# A nanobody against a pyridoxamine 5'-phosphate oxidase family protein

The surface this nanobody covered was made up of a helix, the loops around it and a little of the nearby strands. It belonged to a pyridoxamine 5'-phosphate oxidase family protein from the Rhizobium/Agrobacterium group. Nothing here was measured: every structure and binding outcome was computed.

Target sequence: MLVREMTHNECLAVLRDGRLARMACAKDSTPYVVPIYYAYSGNRLYAFSMPGKKLDFLRSNPRACLQVDKSRGDHQWVSVIVDAAFRELPQEDPPGEERLHAWSLLSHHFDWWEPGGLKLQPQPQPLRAASRHIFFALDINALSGREARLGEPERVSPQ

Starting nanobody: QVQLQESGGGLVQAGGSLRLSCAASGTTFRYAIIGWYRQAPGKERELVAGIFVDGSTNYADSVKSRFTISRDNAKNTVYLQMNSLKPEDTAVYYCAAADYGSFTPDYWGQGTQVTVSS

Structure prediction before any mutation:
Amino acid sequence: MLVREMTHNECLAVLRDGRLARMACAKDSTPYVVPIYYAYSGNRLYAFSMPGKKLDFLRSNPRACLQVDKSRGDHQWVSVIVDAAFRELPQEDPPGEERLHAWSLLSHHFDWWEPGGLKLQPQPQPLRAASRHIFFALDINALSGREARLGEPERVSPQ
Amino acid sequence: QVQLQESGGGLVQAGGSLRLSCAASGTTFRYAIIGWYRQAPGKERELVAGIFVDGSTNYADSVKSRFTISRDNAKNTVYLQMNSLKPEDTAVYYCAAADYGSFTPDYWGQGTQVTVSS
């Protein structure tokens, strides 16, 4: 197995195409990691969550680490690590520009808006003042990535 | 409260055209995602066309190039222009909307019947 460092642009391509990350957060030296759907735009990741443990952690400590991967078949993969800072997007009426942008980007991924999709649930009651979704940005501080490929053993690369 | 009202349905011959309208009261479409859905007898309700806040649109393959969704924010109205209608387009057509921050429709109209005769 040959493992190489990815370029910055290769890492961005993986982020741009991806939809699912593993987001690590920490509070009082206790790690916590969960899957999260995201949208990439403007050197940021946008996401949303219901209130709960991940948001309690991120509000206490805004440091987050995300991992995005893509399998390329038998023992071949790419993995991108994102060091980011959590920044909550405030709920306002009318909505702030960045929150509206995040919601618009994320909305493209939902089954209700896919043509021909099956709709099984009745309409929920709309409660604007009681919105439960917390939108946030993950401001990217650093990116790195590794690619693993099958092949001949690689000569030791300069550091 | 929020109400969505469809209009423009009716009986039309195959190859004809109709324009459906969906007008909102009690909310604004400016910050909403709107979709047109249809349900034929004995079938599941399906998304026909959607329009997002950024103006992007999507269409079911069965209606692509024949139907056009559009928005007039000043009139708080969304339209579905249906051209080259086929008997298989016969259905009740529903307007649905999600307010910003919501990922599922918050509001549904009562529906308007479209019948395409052969």

Residues are numbered sequentially along each chain, without an antibody numbering scheme. Mutations always refer to the binder, and each design was built on the running best and compared with it.

## CDR3 and the target's aromatic cluster

Once S56T/Y100K/F103N/Y107R was in the sequence, predicted affinity was far lower. Binder Phe103 had nestled among the target's Phe48, Trp103, Phe110, His133 and Phe135, and binder Tyr100 had rested on target Pro95 and Trp103. The other two positions had offered little contact. The variant could not be docked reliably, perhaps because polar side chains replaced both rings on this greasy patch.

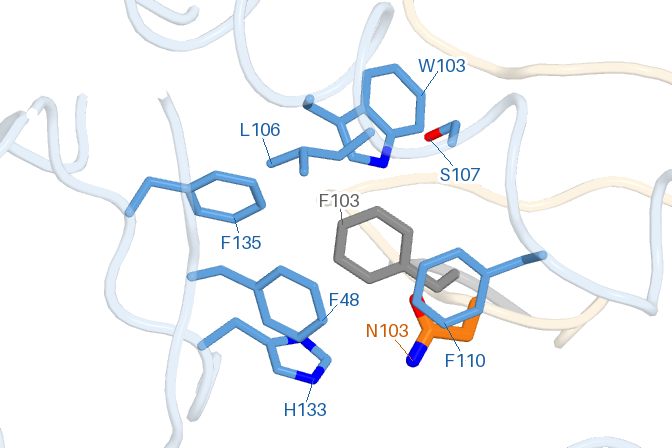
F103N laid onto the earlier pose near target Phe48, Trp103 and Phe110, with the old side chain gray, the new one orange and target residues blue. These views use one predicted model apiece and draw its polar contacts as dashes; the text follows the consensus of the predictions, so the two can differ.

With F52Y/Y59L/Y100R/Y107P engineered in, the target was predicted to find the binder a much looser partner. Binder Phe52 had lain against target Ser107, His108 and Trp113, and Tyr100 again gave way to a flexible, positive side chain. Losing that ring may have mattered, but no trustworthy pose emerged to show it.

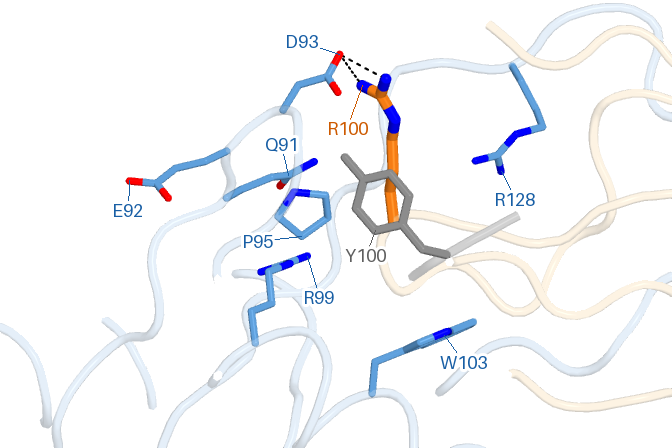
Y100R near target Asp93, Pro95, Arg99 and Trp103.

With F103P/P105F/D106A, modelled affinity rose, and this design became the running best. Binder Pro103, smaller but still nonpolar, kept contact with target Phe48, Trp103, Phe110 and His133. Position 105 left target Trp112 and Trp113 for Pro124 and Pro126, while Ala106 only skimmed the surface. In the shifted pose, the binder's Tyr31 backbone hydrogen-bonded to target Trp103 as its Ser102 let go, and binder Asp54 bonded to target His108. No single mutation could take the credit.

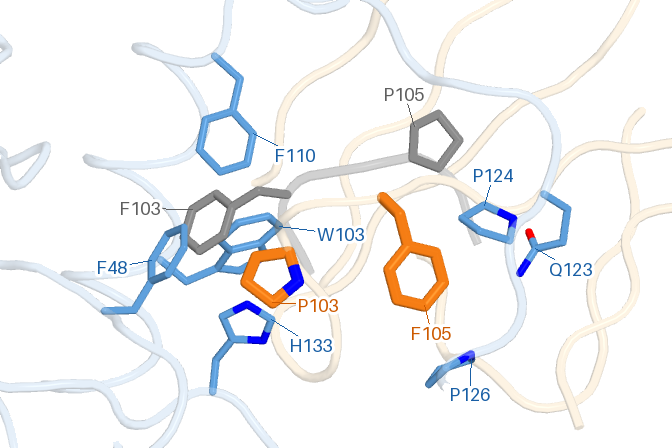
F103P and P105F with target Phe48, Trp103, Phe110, Pro124 and Pro126.

## CDR1, CDR2 and the helix face

Once N58M was in place, computed affinity was lower. Binder Asn58 had only brushed target Trp113, and methionine found no lasting contact. The pose moved, giving binder Ser56 a hydrogen bond to target His108 but breaking the one from binder Thr104 to target His133. The cost was probably indirect.

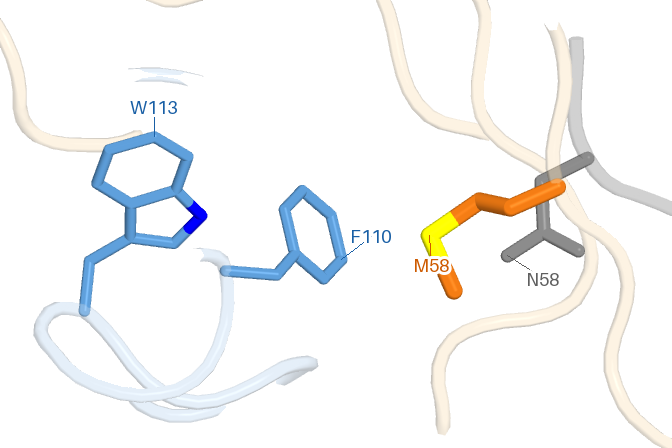
N58M beside target Phe110 and Trp113.

Given I33L/S56N/A98E/Y100D, the binder was expected to be a far looser partner. Its Ile33 had touched target Trp103, Ser107 and Trp112. Its Tyr100 had hydrogen-bonded to target Asp93 while lying on Pro95, Arg99, Trp103 and Phe135. No dependable pose was found, and new acids near the target's Trp103 and acidic Asp93 were plausible causes.

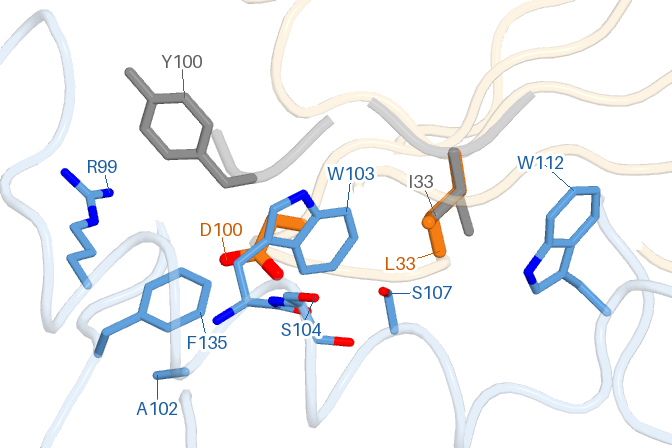
Y100D and I33L laid onto the earlier pose, with target Arg99, Trp103, Ser107 and Trp112.

With Y31M/F52D/P103E/A106S, predicted affinity fell sharply. Binder Tyr31 had covered target Pro94, Pro95 and Leu100, while binder Phe52 and Pro103 had both met aromatic side chains. Burying carboxylates at those last two sites would probably be costly, though the model gave no convincing complex to inspect.

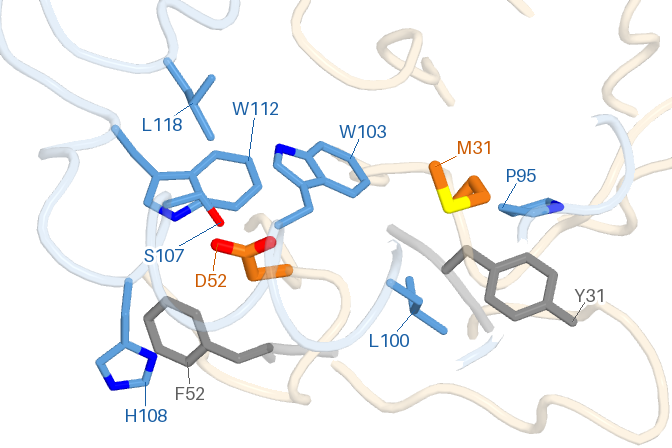
Y31M and F52D near target Pro95, Leu100, His108 and Trp112.

Once F52Y/V53S/D54H was introduced, modelled affinity was lower. Binder Tyr52 gained a hydrogen bond to the backbone of target Phe110. However, Ser53 gave up valine's packing on target Trp103 and Ser104, and His54 merely leaned on target His108 where aspartate had bonded. The shifted binder also lost contacts with target Trp112, and together the losses apparently outweighed the gain.

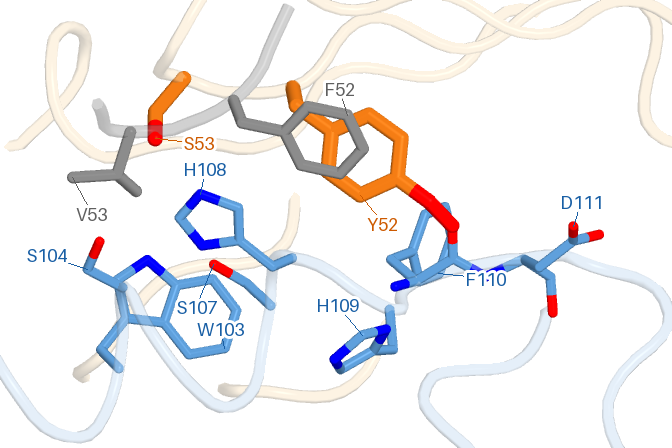
F52Y and V53S with target Trp103, Ser104, His108 and Phe110.

## The target's long loop and the Phe110 edge

Carrying A106L, the binder was predicted to be a tighter partner, and this became the running best. Alanine had grazed target Leu120, Gln121 and Pro124, yet leucine made no consistent contact. Elsewhere, binder Arg45 settled on target Pro122 and the binder's Gly101 backbone bonded to target Ser131, although binder Tyr100 left target Phe135. Leucine may have helped by shaping CDR3.

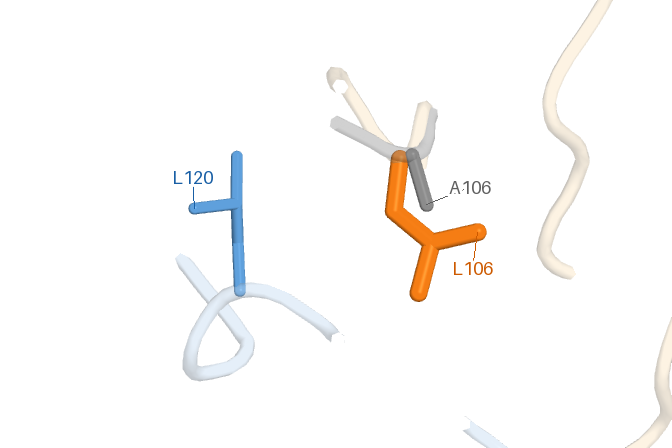
A106L beside target Leu120.

With I33P/A98R/G101R/F105E, computed affinity rose, and all four mutations were carried forward. Binder position 33 moved from target Ser107 and Trp112 to Trp103 and Phe110. Binder Arg98 stayed on target Trp103, as alanine had, but also hydrogen-bonded to the target's Phe110 backbone. Binder Arg101 extended the bonding to target Ser131 with a backbone-to-backbone link, while Glu105 surrendered phenylalanine's packing on target Pro126 and Arg128. The pose shifted, and binder Ser56 bonded to target His108. The added bonds may have helped, but their shares could not be separated.

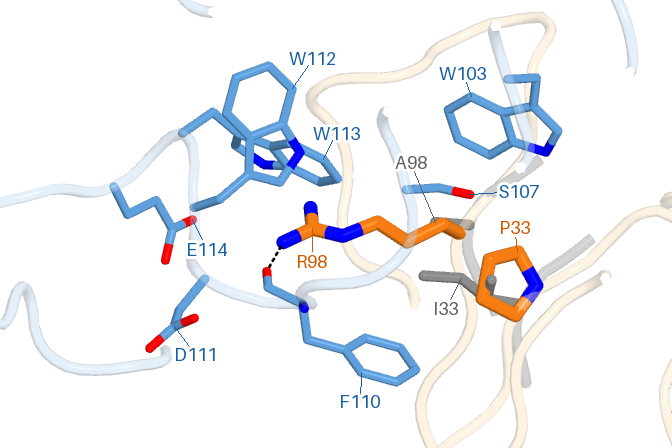
I33P and A98R with target Trp103, Ser107, Phe110 and Trp112.

## Around the target's Trp103

Once Y100G/L106I/Y107I was in the sequence, predicted affinity was much lower. Binder Ile106 picked up target Trp112 and Leu120, and Ile107 kept tyrosine's contact with target Gln125. Gly100, however, lost the bond to target Asp93 and the packing on Pro95, and scarcely reached Arg99 and Trp103. The missing tyrosine was the likeliest cause.

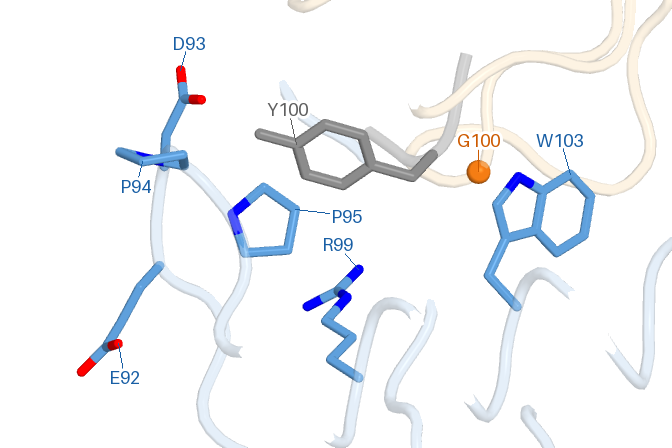
Y100G with target Asp93, Pro95, Arg99 and Trp103.

With Y31W/G50A/D99E built in, the target was expected to find a looser partner. Binder Trp31 kept target Leu100 and the backbone bond to Trp103 but lost Pro95. Positions 50 and 99 had little contact before or after. The pose shifted, pulling binder Pro33 and Arg98 off target Phe110 and binder Arg45 off target Pro122, which may explain the decline.

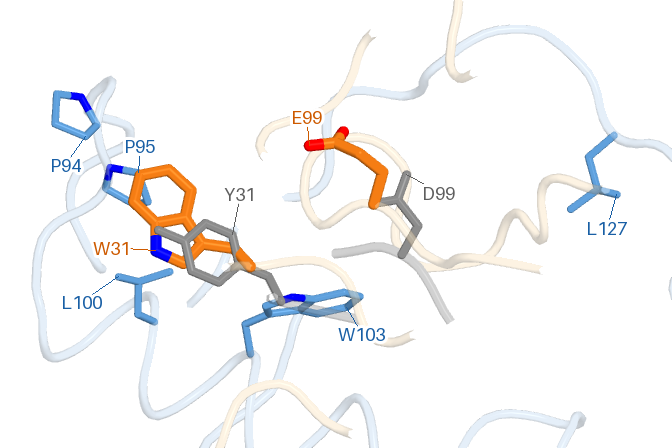
Y31W and D99E with target Pro95, Leu100, Trp103 and Leu127.

With V53P, modelled affinity fell. Valine had sat against target Ser104, which proline hardly reached. Binder Pro33 and Phe52 gained contact with target Ser107, evidently without compensating. As with the earlier serine, the replacement seemed to fit the helix less well than branched valine.

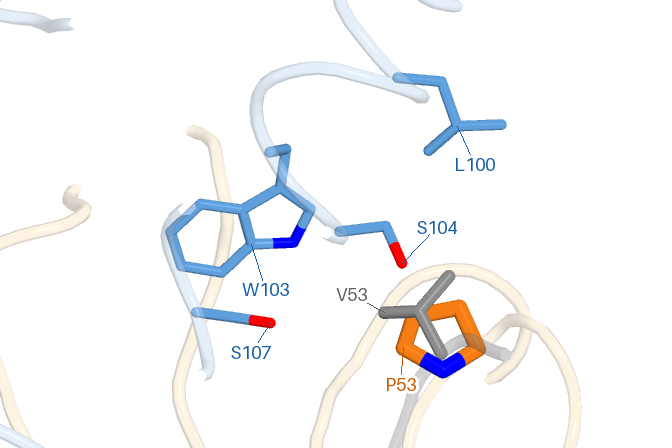
V53P beside target Leu100, Trp103, Ser104 and Ser107.

Once I34F was added, computed affinity was about the same, and the running best was kept. Isoleucine had only glanced off target Phe110, and phenylalanine made no regular contact, so this position probably contributed little directly. Binder Trp108 lost its packing on target Pro122 at no clear cost.

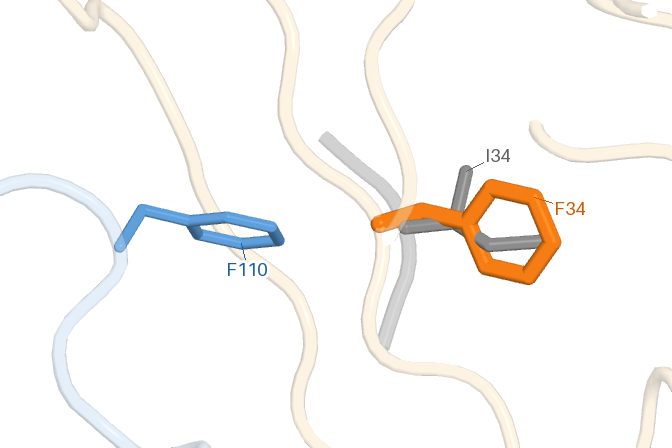
I34F near target Phe110.

## From the target's Ser131 back to the helix

Given R101N, the binder was predicted to be a far looser partner. The backbone hydrogen bonds to target Ser131 vanished, and asparagine only brushed target Gln91 and His133. The pose shifted, and binder Pro33 left target Phe110. Glycine had also bonded to Ser131 from this position, so asparagine may have disturbed the loop's placement, beyond simply removing a charge.

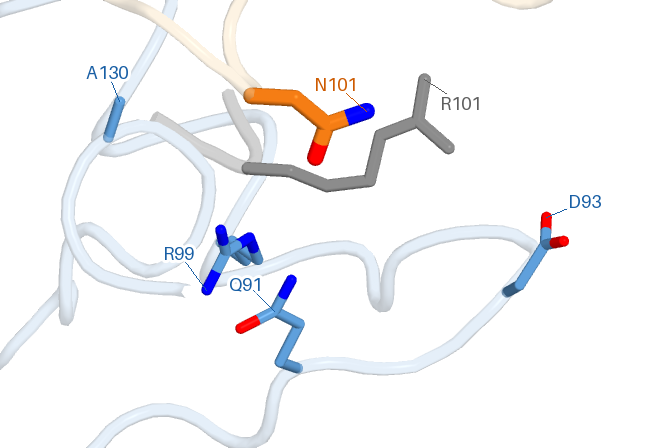
R101N near target Gln91, Asp93, Arg99 and Ala130.

With Y31N/G35N/D54E/Y100F, predicted affinity fell. Binder Phe100 preserved tyrosine's packing but lacked the hydroxyl for target Asp93, and binder Asn31 lost target Pro95. Binder Asn35 reached target Trp112, and Glu54 bonded to target Ser104 and His108. These gains apparently did not cover the losses, which included the contacts of binder Pro33 and Phe52 with target Phe110 and of binder Ser56 with target His108.

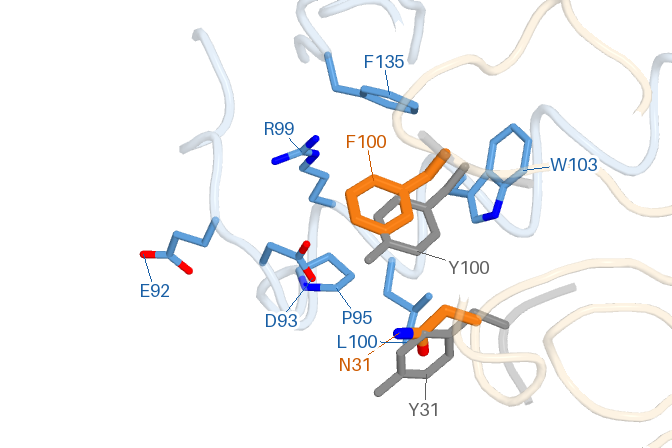
Y100F and Y31N with target Asp93, Pro95, Leu100 and Trp103.

Once Y31R/F52N/R98K was in the sequence, modelled affinity was far lower. Binder Arg31 retained tyrosine's contacts. Asn52 exchanged packing on target His108 and Phe110 for hydrogen bonds to His108 and Trp113, and Lys98 stayed on target Trp103 but lost the bond to Phe110's backbone. Binder Pro33 also left target Phe110 as the pose slid toward Trp112 and Trp113, suggesting that this grip was hard to replace.

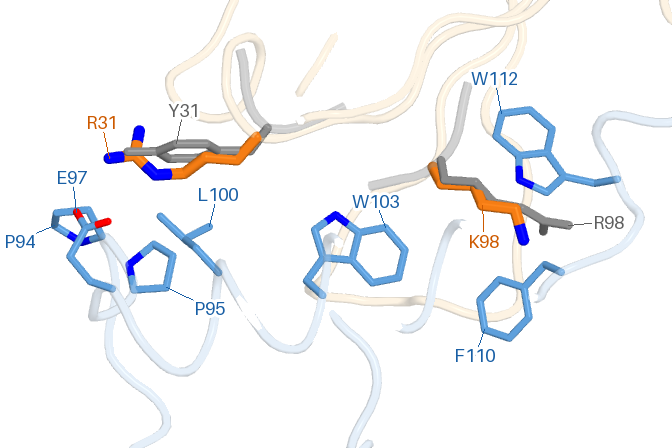
Y31R and R98K with target Pro95, Leu100, Trp103 and Phe110.

## What this target wants from a binder

The best design overall carried I33P/A98R/G101R/F103P/P105E/D106L. It was predicted to bind far better than the starting nanobody, with moderate confidence in the modelled interface.

Final nanobody: QVQLQESGGGLVQAGGSLRLSCAASGTTFRYAPIGWYRQAPGKERELVAGIFVDGSTNYADSVKSRFTISRDNAKNTVYLQMNSLKPEDTAVYYCAARDYRSPTELYWGQGTQVTVSS

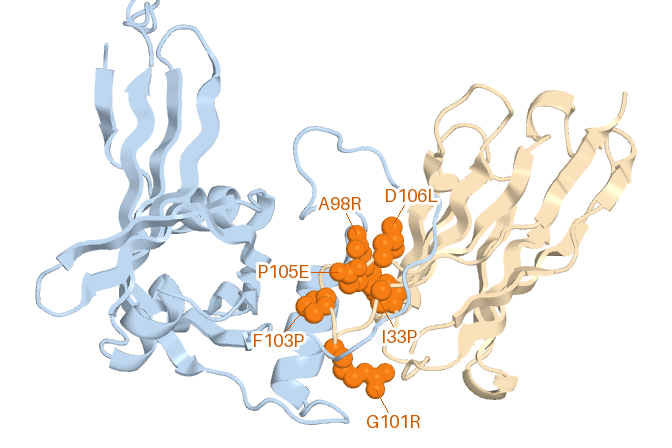
The whole final complex, with the target pale blue, the binder pale orange and the side chains that differ from the start as orange spheres.

The predictions favored nonpolar cover for the target's aromatic cluster: binder Pro103 against Phe48, Trp103, His133 and Phe135, and binder Pro33 against Trp103 and Phe110. Along the helix they favored binder Tyr31 by target Pro95 and Leu100, branched Val53 by target Ser104, and aromatic Phe52 by target His108 and Phe110.

The favored polar anchors were binder Tyr100, with its hydroxyl for target Asp93 and its ring for packing, Arg98 for the target's Phe110 backbone, and Arg101, whose own backbone met target Ser131. Leucine was preferred to alanine at binder position 106, and the framework's Tyr37, Arg45 and Trp108 lined the target's loop from Leu120 to Gln123.

The predictions argued against N58M, V53P and especially R101N, each tested alone. Less certainly, because other mutations came along, they argued against replacing binder Tyr100, putting acids or small polar side chains at binder positions 52 and 103, and loosening the hold on the target's Phe110.